# Designing a minibinder for a DUF2442 domain-containing protein

The target is a DUF2442 domain-containing protein from Comamonadaceae.

Target sequence: MTAGQSTITAVTALADGVLQLTFADGETVRVDVKPIIGRHPTLRELADPAVFSRAAVGEWGGTVTWGADALELAADNLRARAAQ

Starting binder: GISEEEFKRRFHEALKSLGGERLESPKVKELLKNAKGAIEDGDGSPIFIFEIPREDAKEVKEIFSEVFILIARNENEIIFDLKNGKELVFRIV

Predicted complex (target, then binder):
Amino acid sequence: MTAGQSTITAVTALADGVLQLTFADGETVRVDVKPIIGRHPTLRELADPAVFSRAAVGEWGGTVTWGADALELAADNLRARAAQ
Amino acid sequence: GISEEEFKRRFHEALKSLGGERLESPKVKELLKNAKGAIEDGDGSPIFIFEIPREDAKEVKEIFSEVFILIARNENEIIFDLKNGKELVFRIV
Repeated sequence: MTAGQSTITAVTALADGVLQLTFADGETVRVDVKPIIGRHPTLRELADPAVFSRAAVGEWGGTVTWGADALELAADNLRARAAQ
Repeated sequence: GISEEEFKRRFHEALKSLGGERLESPKVKELLKNAKGAIEDGDGSPIFIFEIPREDAKEVKEIFSEVFILIARNENEIIFDLKNGKELVFRIV
């Protein structure tokens, strides 16, 4: 099922672990990903601003990726977190 | 930490509260039957952890994404939100 899922068209890495995301429907949100990073040691490299600043839109807009798909955060989860 | 039997019991309890029939497929049962599992808790939000071989990673991601919201993936882990304050992690070994 792909229709109606969150599709990212743009991502900007902001200060302090925040991502700004634009979705295909035009909505723009900001999400603090520090809680995700803090809960999962395997994601701790994202705490380094030099790594974090390289956030990119993943294939088909379903994720935010780092390192050419070595690490990804899912668009649906990010959008849900922004609504909280 | 806990015995394999207690781990399976807690995991199945969590699945039942989420309408676990979606995970009753033969493929899911096969994947979980041989998986080594654990629970990490200490902040009140337990994480169910399974170890899987790398050759299963793509299929695990595909199957469990049909039921749970993916949080994150890297080369070593696939992380899902169970929606009840708990998380499901597949560690790729």

None of these binders has been made or assayed; every structure and binding effect is a prediction.

## Mutant 1

Problem: With the starting binder as parent, what do the substitutions I47T and R73V do?

Solution: Predicted binding is much weaker, with no reliable pose. In the parent, Ile47 rests against target Arg39, while Arg73 pairs backbones and forms a salt bridge with target Glu72. Valine cannot supply that charge, though either substitution could be responsible.

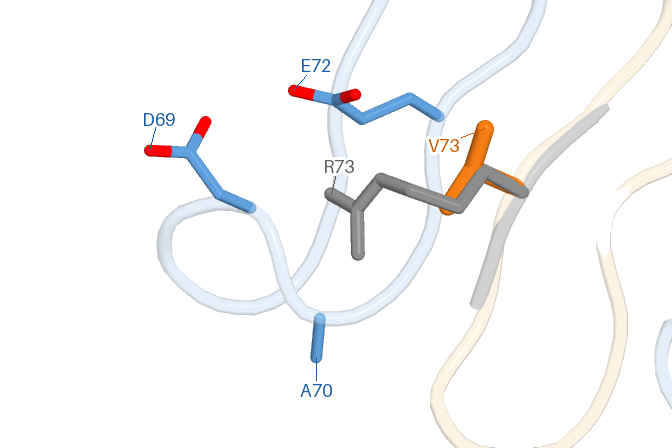
R73V near target Asp69 and Glu72, with the old side chain gray, the new one orange and target residues blue. Here and below, any dashes link polar atoms that lie close in one sampled model; the description keeps to bonds found in a majority of the models.

## Mutant 2

Problem: How does the parent fare with P46W, L70N, R73K and E77Y?

Solution: It ranks far worse and cannot be placed confidently. Leu70 originally touches target Ala74, Glu77 hydrogen-bonds to target Thr42, and Pro46 grazes target Arg39. Lysine preserves the charge at 73, but that does not suffice in this combination.

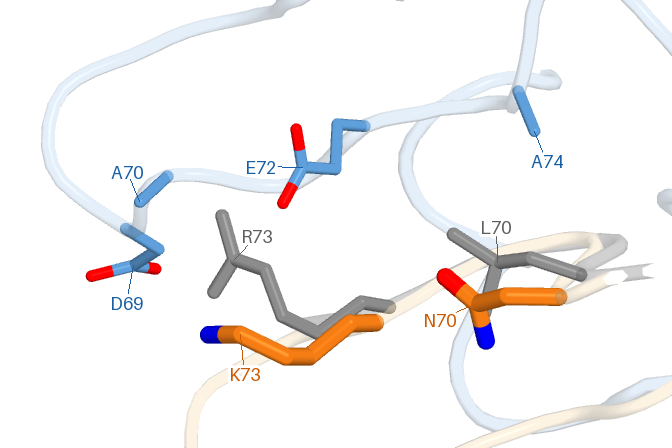
R73K and L70N beside target Asp69, Glu72 and Ala74.

## Mutant 3

Problem: What follows from I69T with E87Y?

Solution: The pair is predicted to be very harmful, leaving the pose uncertain. The parent's Ile69 lies against target Asn77, and its Glu87 bonds to target Arg39 and His40. Tyrosine lacks the charge to complement that arginine, a plausible cause.

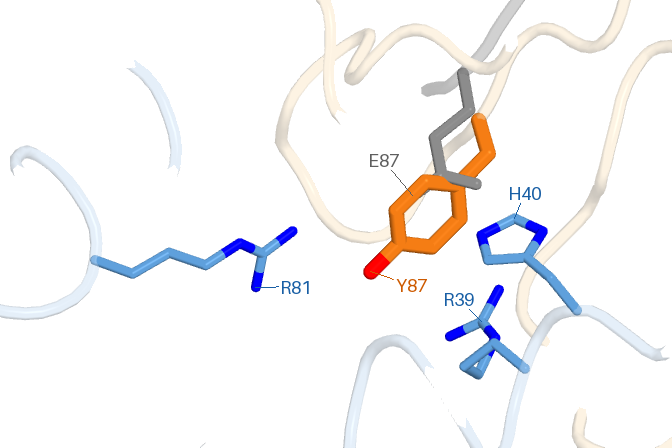
E87Y with target Arg39, His40 and Arg81.

## Mutant 4

Problem: What happens with I47N, R73E, E77A and D81E?

Solution: This is a far poorer predicted binder, with no dependable pose. Glutamate at 73 may repel target Glu72, alanine cannot reproduce Glu77's bond to target Thr42, and asparagine replaces hydrophobic packing on target Arg39. Asp81 only brushes target Asn77 in the parent.

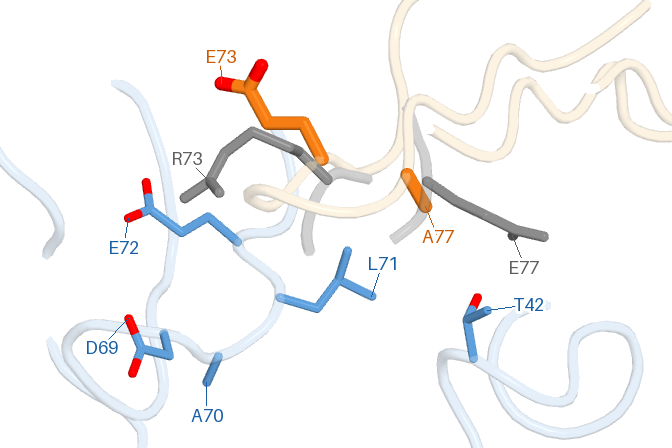
R73E and E77A near target Thr42, Asp69 and Glu72.

## Mutant 5

Problem: How do K61Y and D81L affect the ranking?

Solution: The mutant ranks much worse, and its placement is unresolved. Tyrosine cannot form the salt bridge from the binder's helical Lys61 to target Glu72. Leucine removes a charge at the interface's edge, and the two effects cannot be separated.

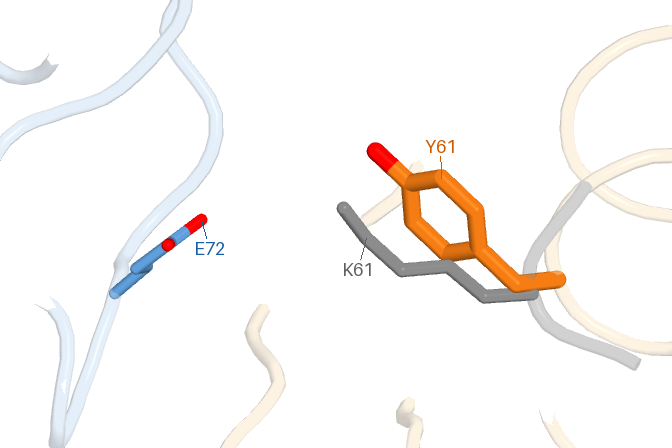
K61Y and target Glu72.

## Mutant 6

Problem: What is the effect of A72N with N74G?

Solution: Predicted binding is far weaker, and no convincing complex emerges. The parent's Ala72 sits against target Leu43, while its loop residue Asn74 hydrogen-bonds to target Thr42 and touches target Leu71. Asparagine may be too polar beside Leu43, and glycine offers no side chain.

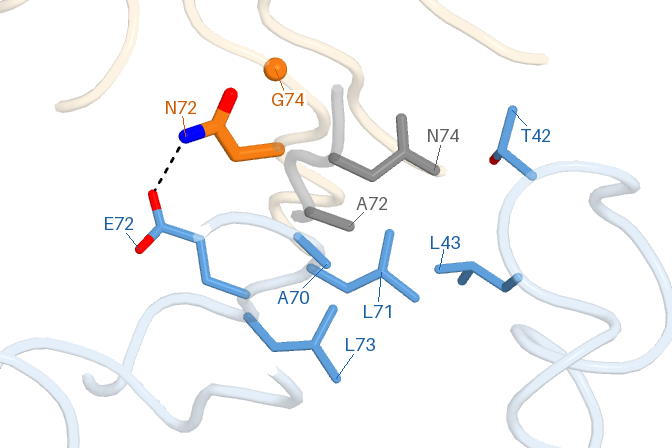
A72N and N74G among target Thr42, Leu43 and Leu71.

## Mutant 7

Problem: What comes of shortening two side chains on one strand, with I79V and D81S?

Solution: The change is predicted to be very harmful, and the pose becomes unreliable. Valine may not reach target His40 as Ile79 does. Asp81 hardly meets target Asn77, so the contacts do not readily explain so large a loss.

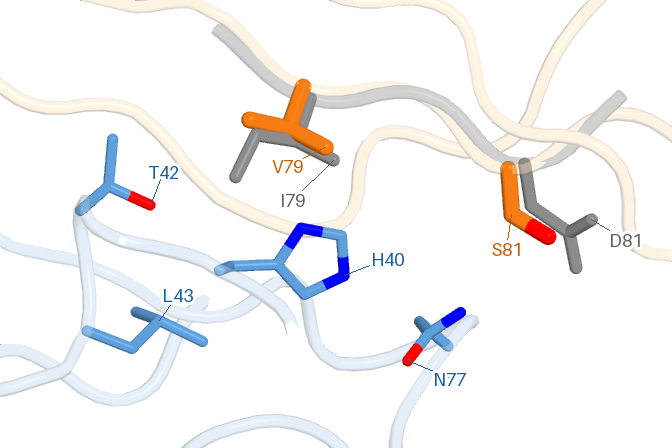
I79V and D81S near target His40 and Asn77.

## Mutant 8

Problem: How do D43L, N74S, I79V and E87K perform together?

Solution: They rank far worse, with no trustworthy pose. Both Asp43 and Glu87 form salt bridges with target Arg39 in the parent; now one is neutral and the other positive. The shorter residues at 74 and 79 may also loosen contact with target Thr42 and His40.

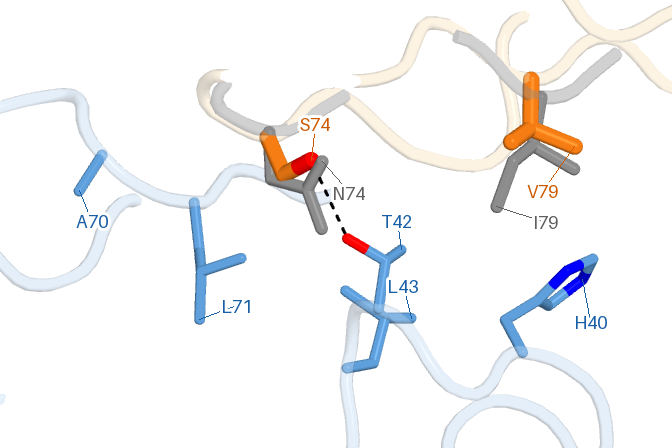
N74S and I79V near target His40, Thr42 and Leu71.

## Mutant 9

Problem: What about D43T, S45A, A72M and I79R?

Solution: The result is a much poorer predicted binder whose position is uncertain. The parent's Asp43 and Ser45 both engage target Arg39. Threonine drops the charge, methionine may crowd target Leu43, and arginine brings positive charge beside target His40. The starting binder remains the parent.

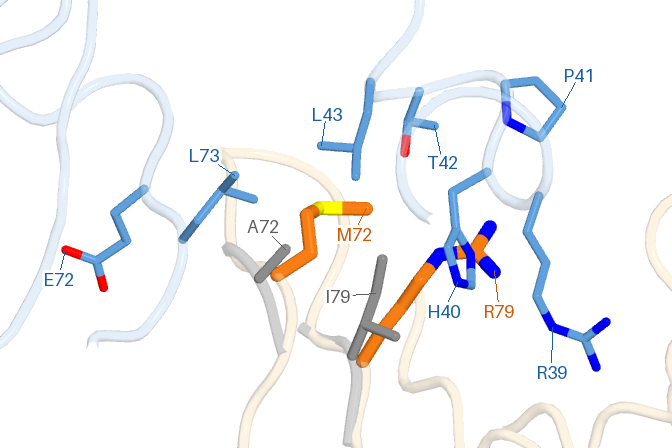
A72M and I79R near target His40 and Leu43, with the mutant laid onto the parent's pose.

## Mutant 10

Problem: What happens when two loop positions become threonine, through I69T and N74T?

Solution: The mutant ranks better and becomes the parent. Thr69 touches target Asn77 as isoleucine did. Thr74 keeps a hydrogen bond to target Thr42 and contact with Leu71, and adds packing against target Thr42 and Leu43. Its combination of hydroxyl and methyl may suit this mixed surface, although the bond to Thr42's backbone disappears, as does Glu77's bond to Thr42.

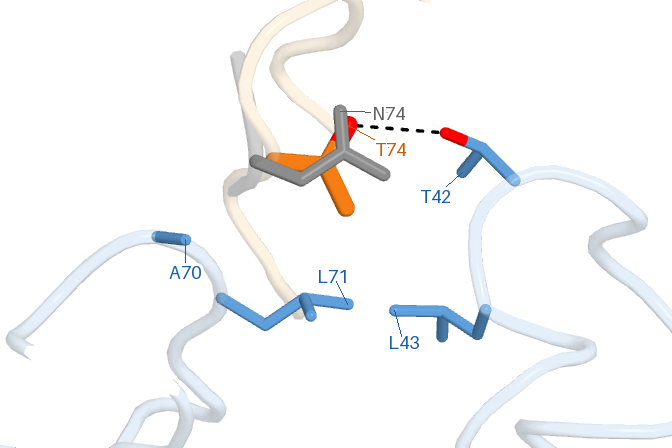
N74T among target Thr42, Leu43 and Leu71.

## Mutant 11

Problem: How does this parent respond to L15I, G42K, V60I and L70P?

Solution: Predicted binding is stronger, and all four carry forward. Lys42 makes a backbone hydrogen bond with target Arg39, which glycine scarcely touched. Pro70 has less contact with target Ala74 than leucine had, but may stiffen its loop. Helical positions 15 and 60 make no lasting target contact, and no substitution can be credited alone.

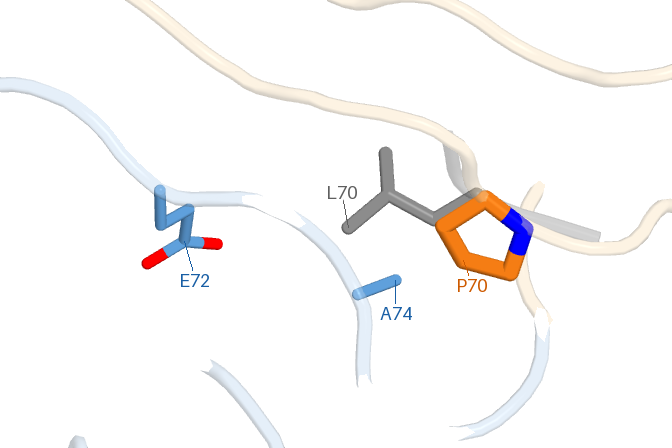
L70P near target Glu72 and Ala74.

## Mutant 12

Problem: What do the strand substitutions S45I and P46E do?

Solution: They are predicted to be helpful, and the mutant becomes the parent. Ile45 trades serine's backbone hydrogen bond for packing against target Arg39, perhaps along its hydrocarbon stem. Position 46 loses its faint contact there. Lys42 now also leans on Arg39, and Glu87 gains a salt bridge with target Arg81. Salt bridges from Lys61 to target Glu72 and from Arg73 to target Asp69 are lost, so neither seems essential.

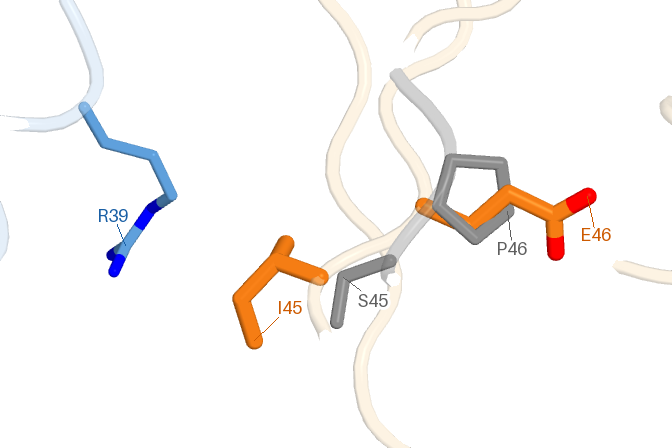
S45I and P46E beside target Arg39.

## Mutant 13

Problem: What is the result of L23V, L31K, I39L and K86I?

Solution: The set is predicted to be harmless, ranking about level with the parent, which is kept. None of these positions steadily touches the target before or after. Ile47 gains contact with target His40, without evident benefit.

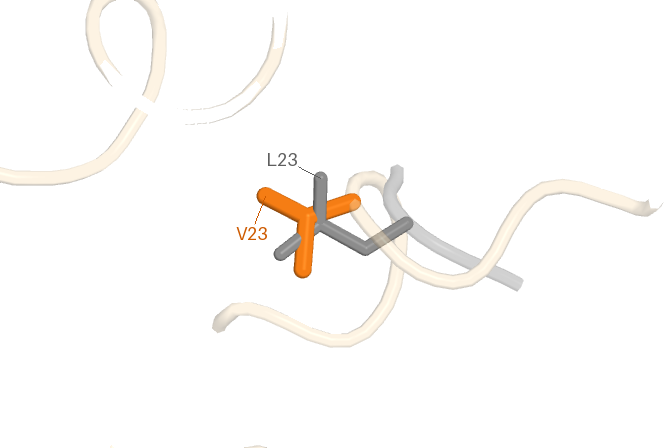
L23V, with no target residue close enough to draw.

## Mutant 14

Problem: How do K42R and E87K compare with the parent?

Solution: They rank far worse, with no credible pose. Arginine keeps the charge of Lys42, which contacts target Arg39. Lysine reverses that of Glu87, which bridges target Arg39 and Arg81 and bonds to His40. Repulsion is the likelier explanation, consistent with the failure of the other mutants lacking Glu87.

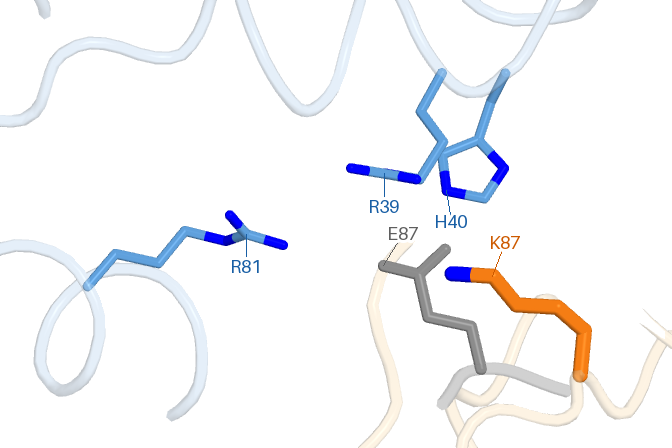
E87K with target Arg39, His40 and Arg81.

## Mutant 15

Problem: What follows from K42G with D81L?

Solution: Predicted binding is weaker. Glycine gives up Lys42's packing and hydrogen bond with target Arg39, while position 81 still only skims target Asn77. This suggests that Lys42 contributes, though D81L may share the blame.

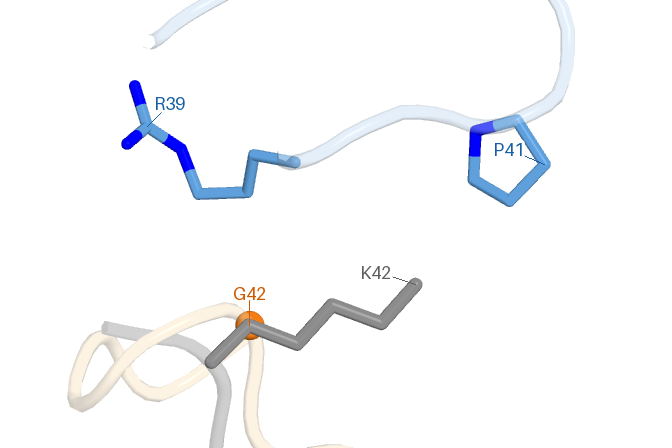
K42G near target Arg39 and Pro41.

## Mutant 16

Problem: What do T69I and V89Q do to the parent?

Solution: They make a far poorer predicted binder. Position 69 stays marginally in touch with target Asn77, as does 89 with target His40. Glu87 loses its salt bridge with target Arg81, while Lys61 regains one with target Glu72. These shifts do not clearly account for the drop.

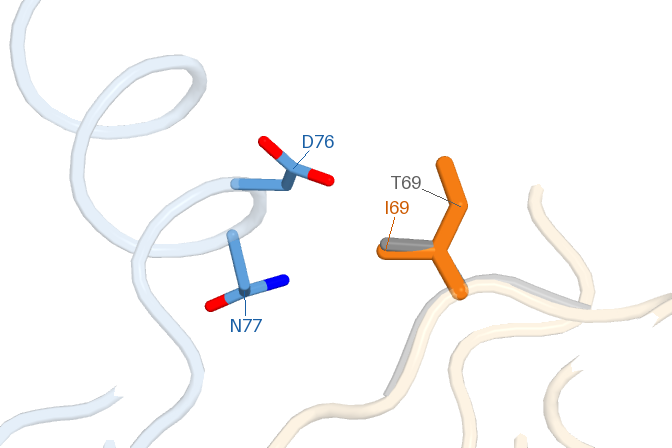
T69I beside target Asp76 and Asn77.

## Mutant 17

Problem: How do the consecutive substitutions I71Q, A72I, R73H and T74I fare?

Solution: They are predicted to be very harmful, leaving no well-defined pose. The parent's Ile71 and Arg73 pair backbones with target Ala74 and Glu72, joining the two proteins' strands. Glutamine changes the packing against target Asn77, Ile72 may crowd target Leu43, histidine is mostly uncharged, and Ile74 has no hydroxyl for target Thr42.

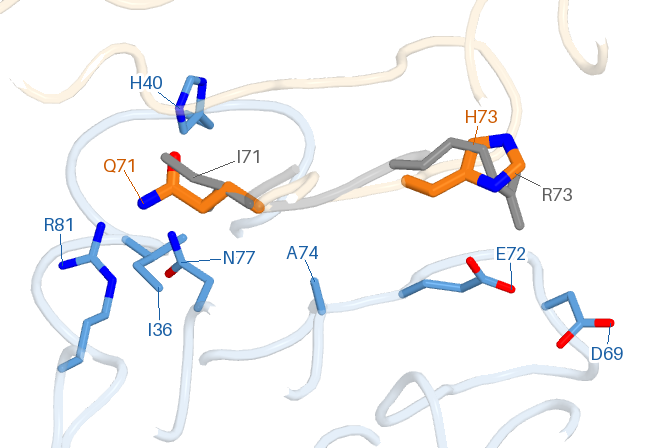
I71Q and R73H near target Asp69, Glu72, Ala74 and Asn77.

## What this target wants

Mutant 12 is the best design, ranking far better than the start with a confidently predicted interface. It carries L15I, G42K, S45I, P46E, V60I, I69T, L70P and N74T.

Final binder: GISEEEFKRRFHEAIKSLGGERLESPKVKELLKNAKGAIEDKDGIEIFIFEIPREDAKEIKEIFSEVFTPIARTENEIIFDLKNGKELVFRIV

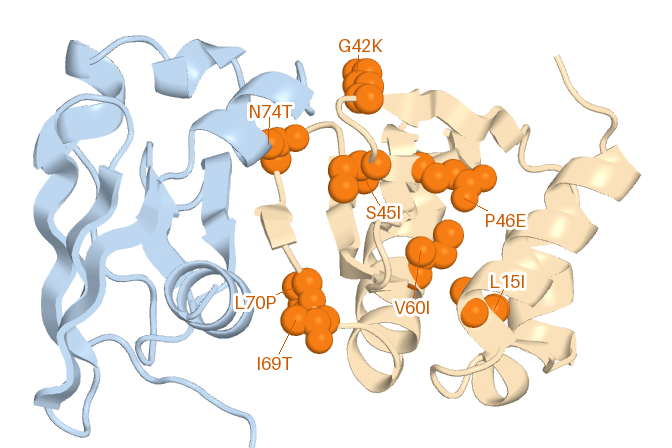
The final complex, with the target pale blue, the binder pale orange and side chains that differ from the start as orange spheres.

Because substitutions always come in groups, preferences at single positions are inferences. The predictions favor a binder strand that pairs with the target's, with hydrophobic Ile71 against target Asn77, small Ala72 against target Leu43 and positive Arg73 beside target Glu72. At 74 they favor threonine, which both hydrogen-bonds to target Thr42 and packs against target Leu43 and Leu71.

They also favor Lys42 and Ile45 lying against target Arg39, Glu77 against target Thr42, Ile79 against target His40, and an acid at 87 to meet target Arg39 and Arg81. They argue against removing or reversing the charge at 87, replacing Arg73, enlarging Ala72 or shortening the side chains at 42, 74 and 79.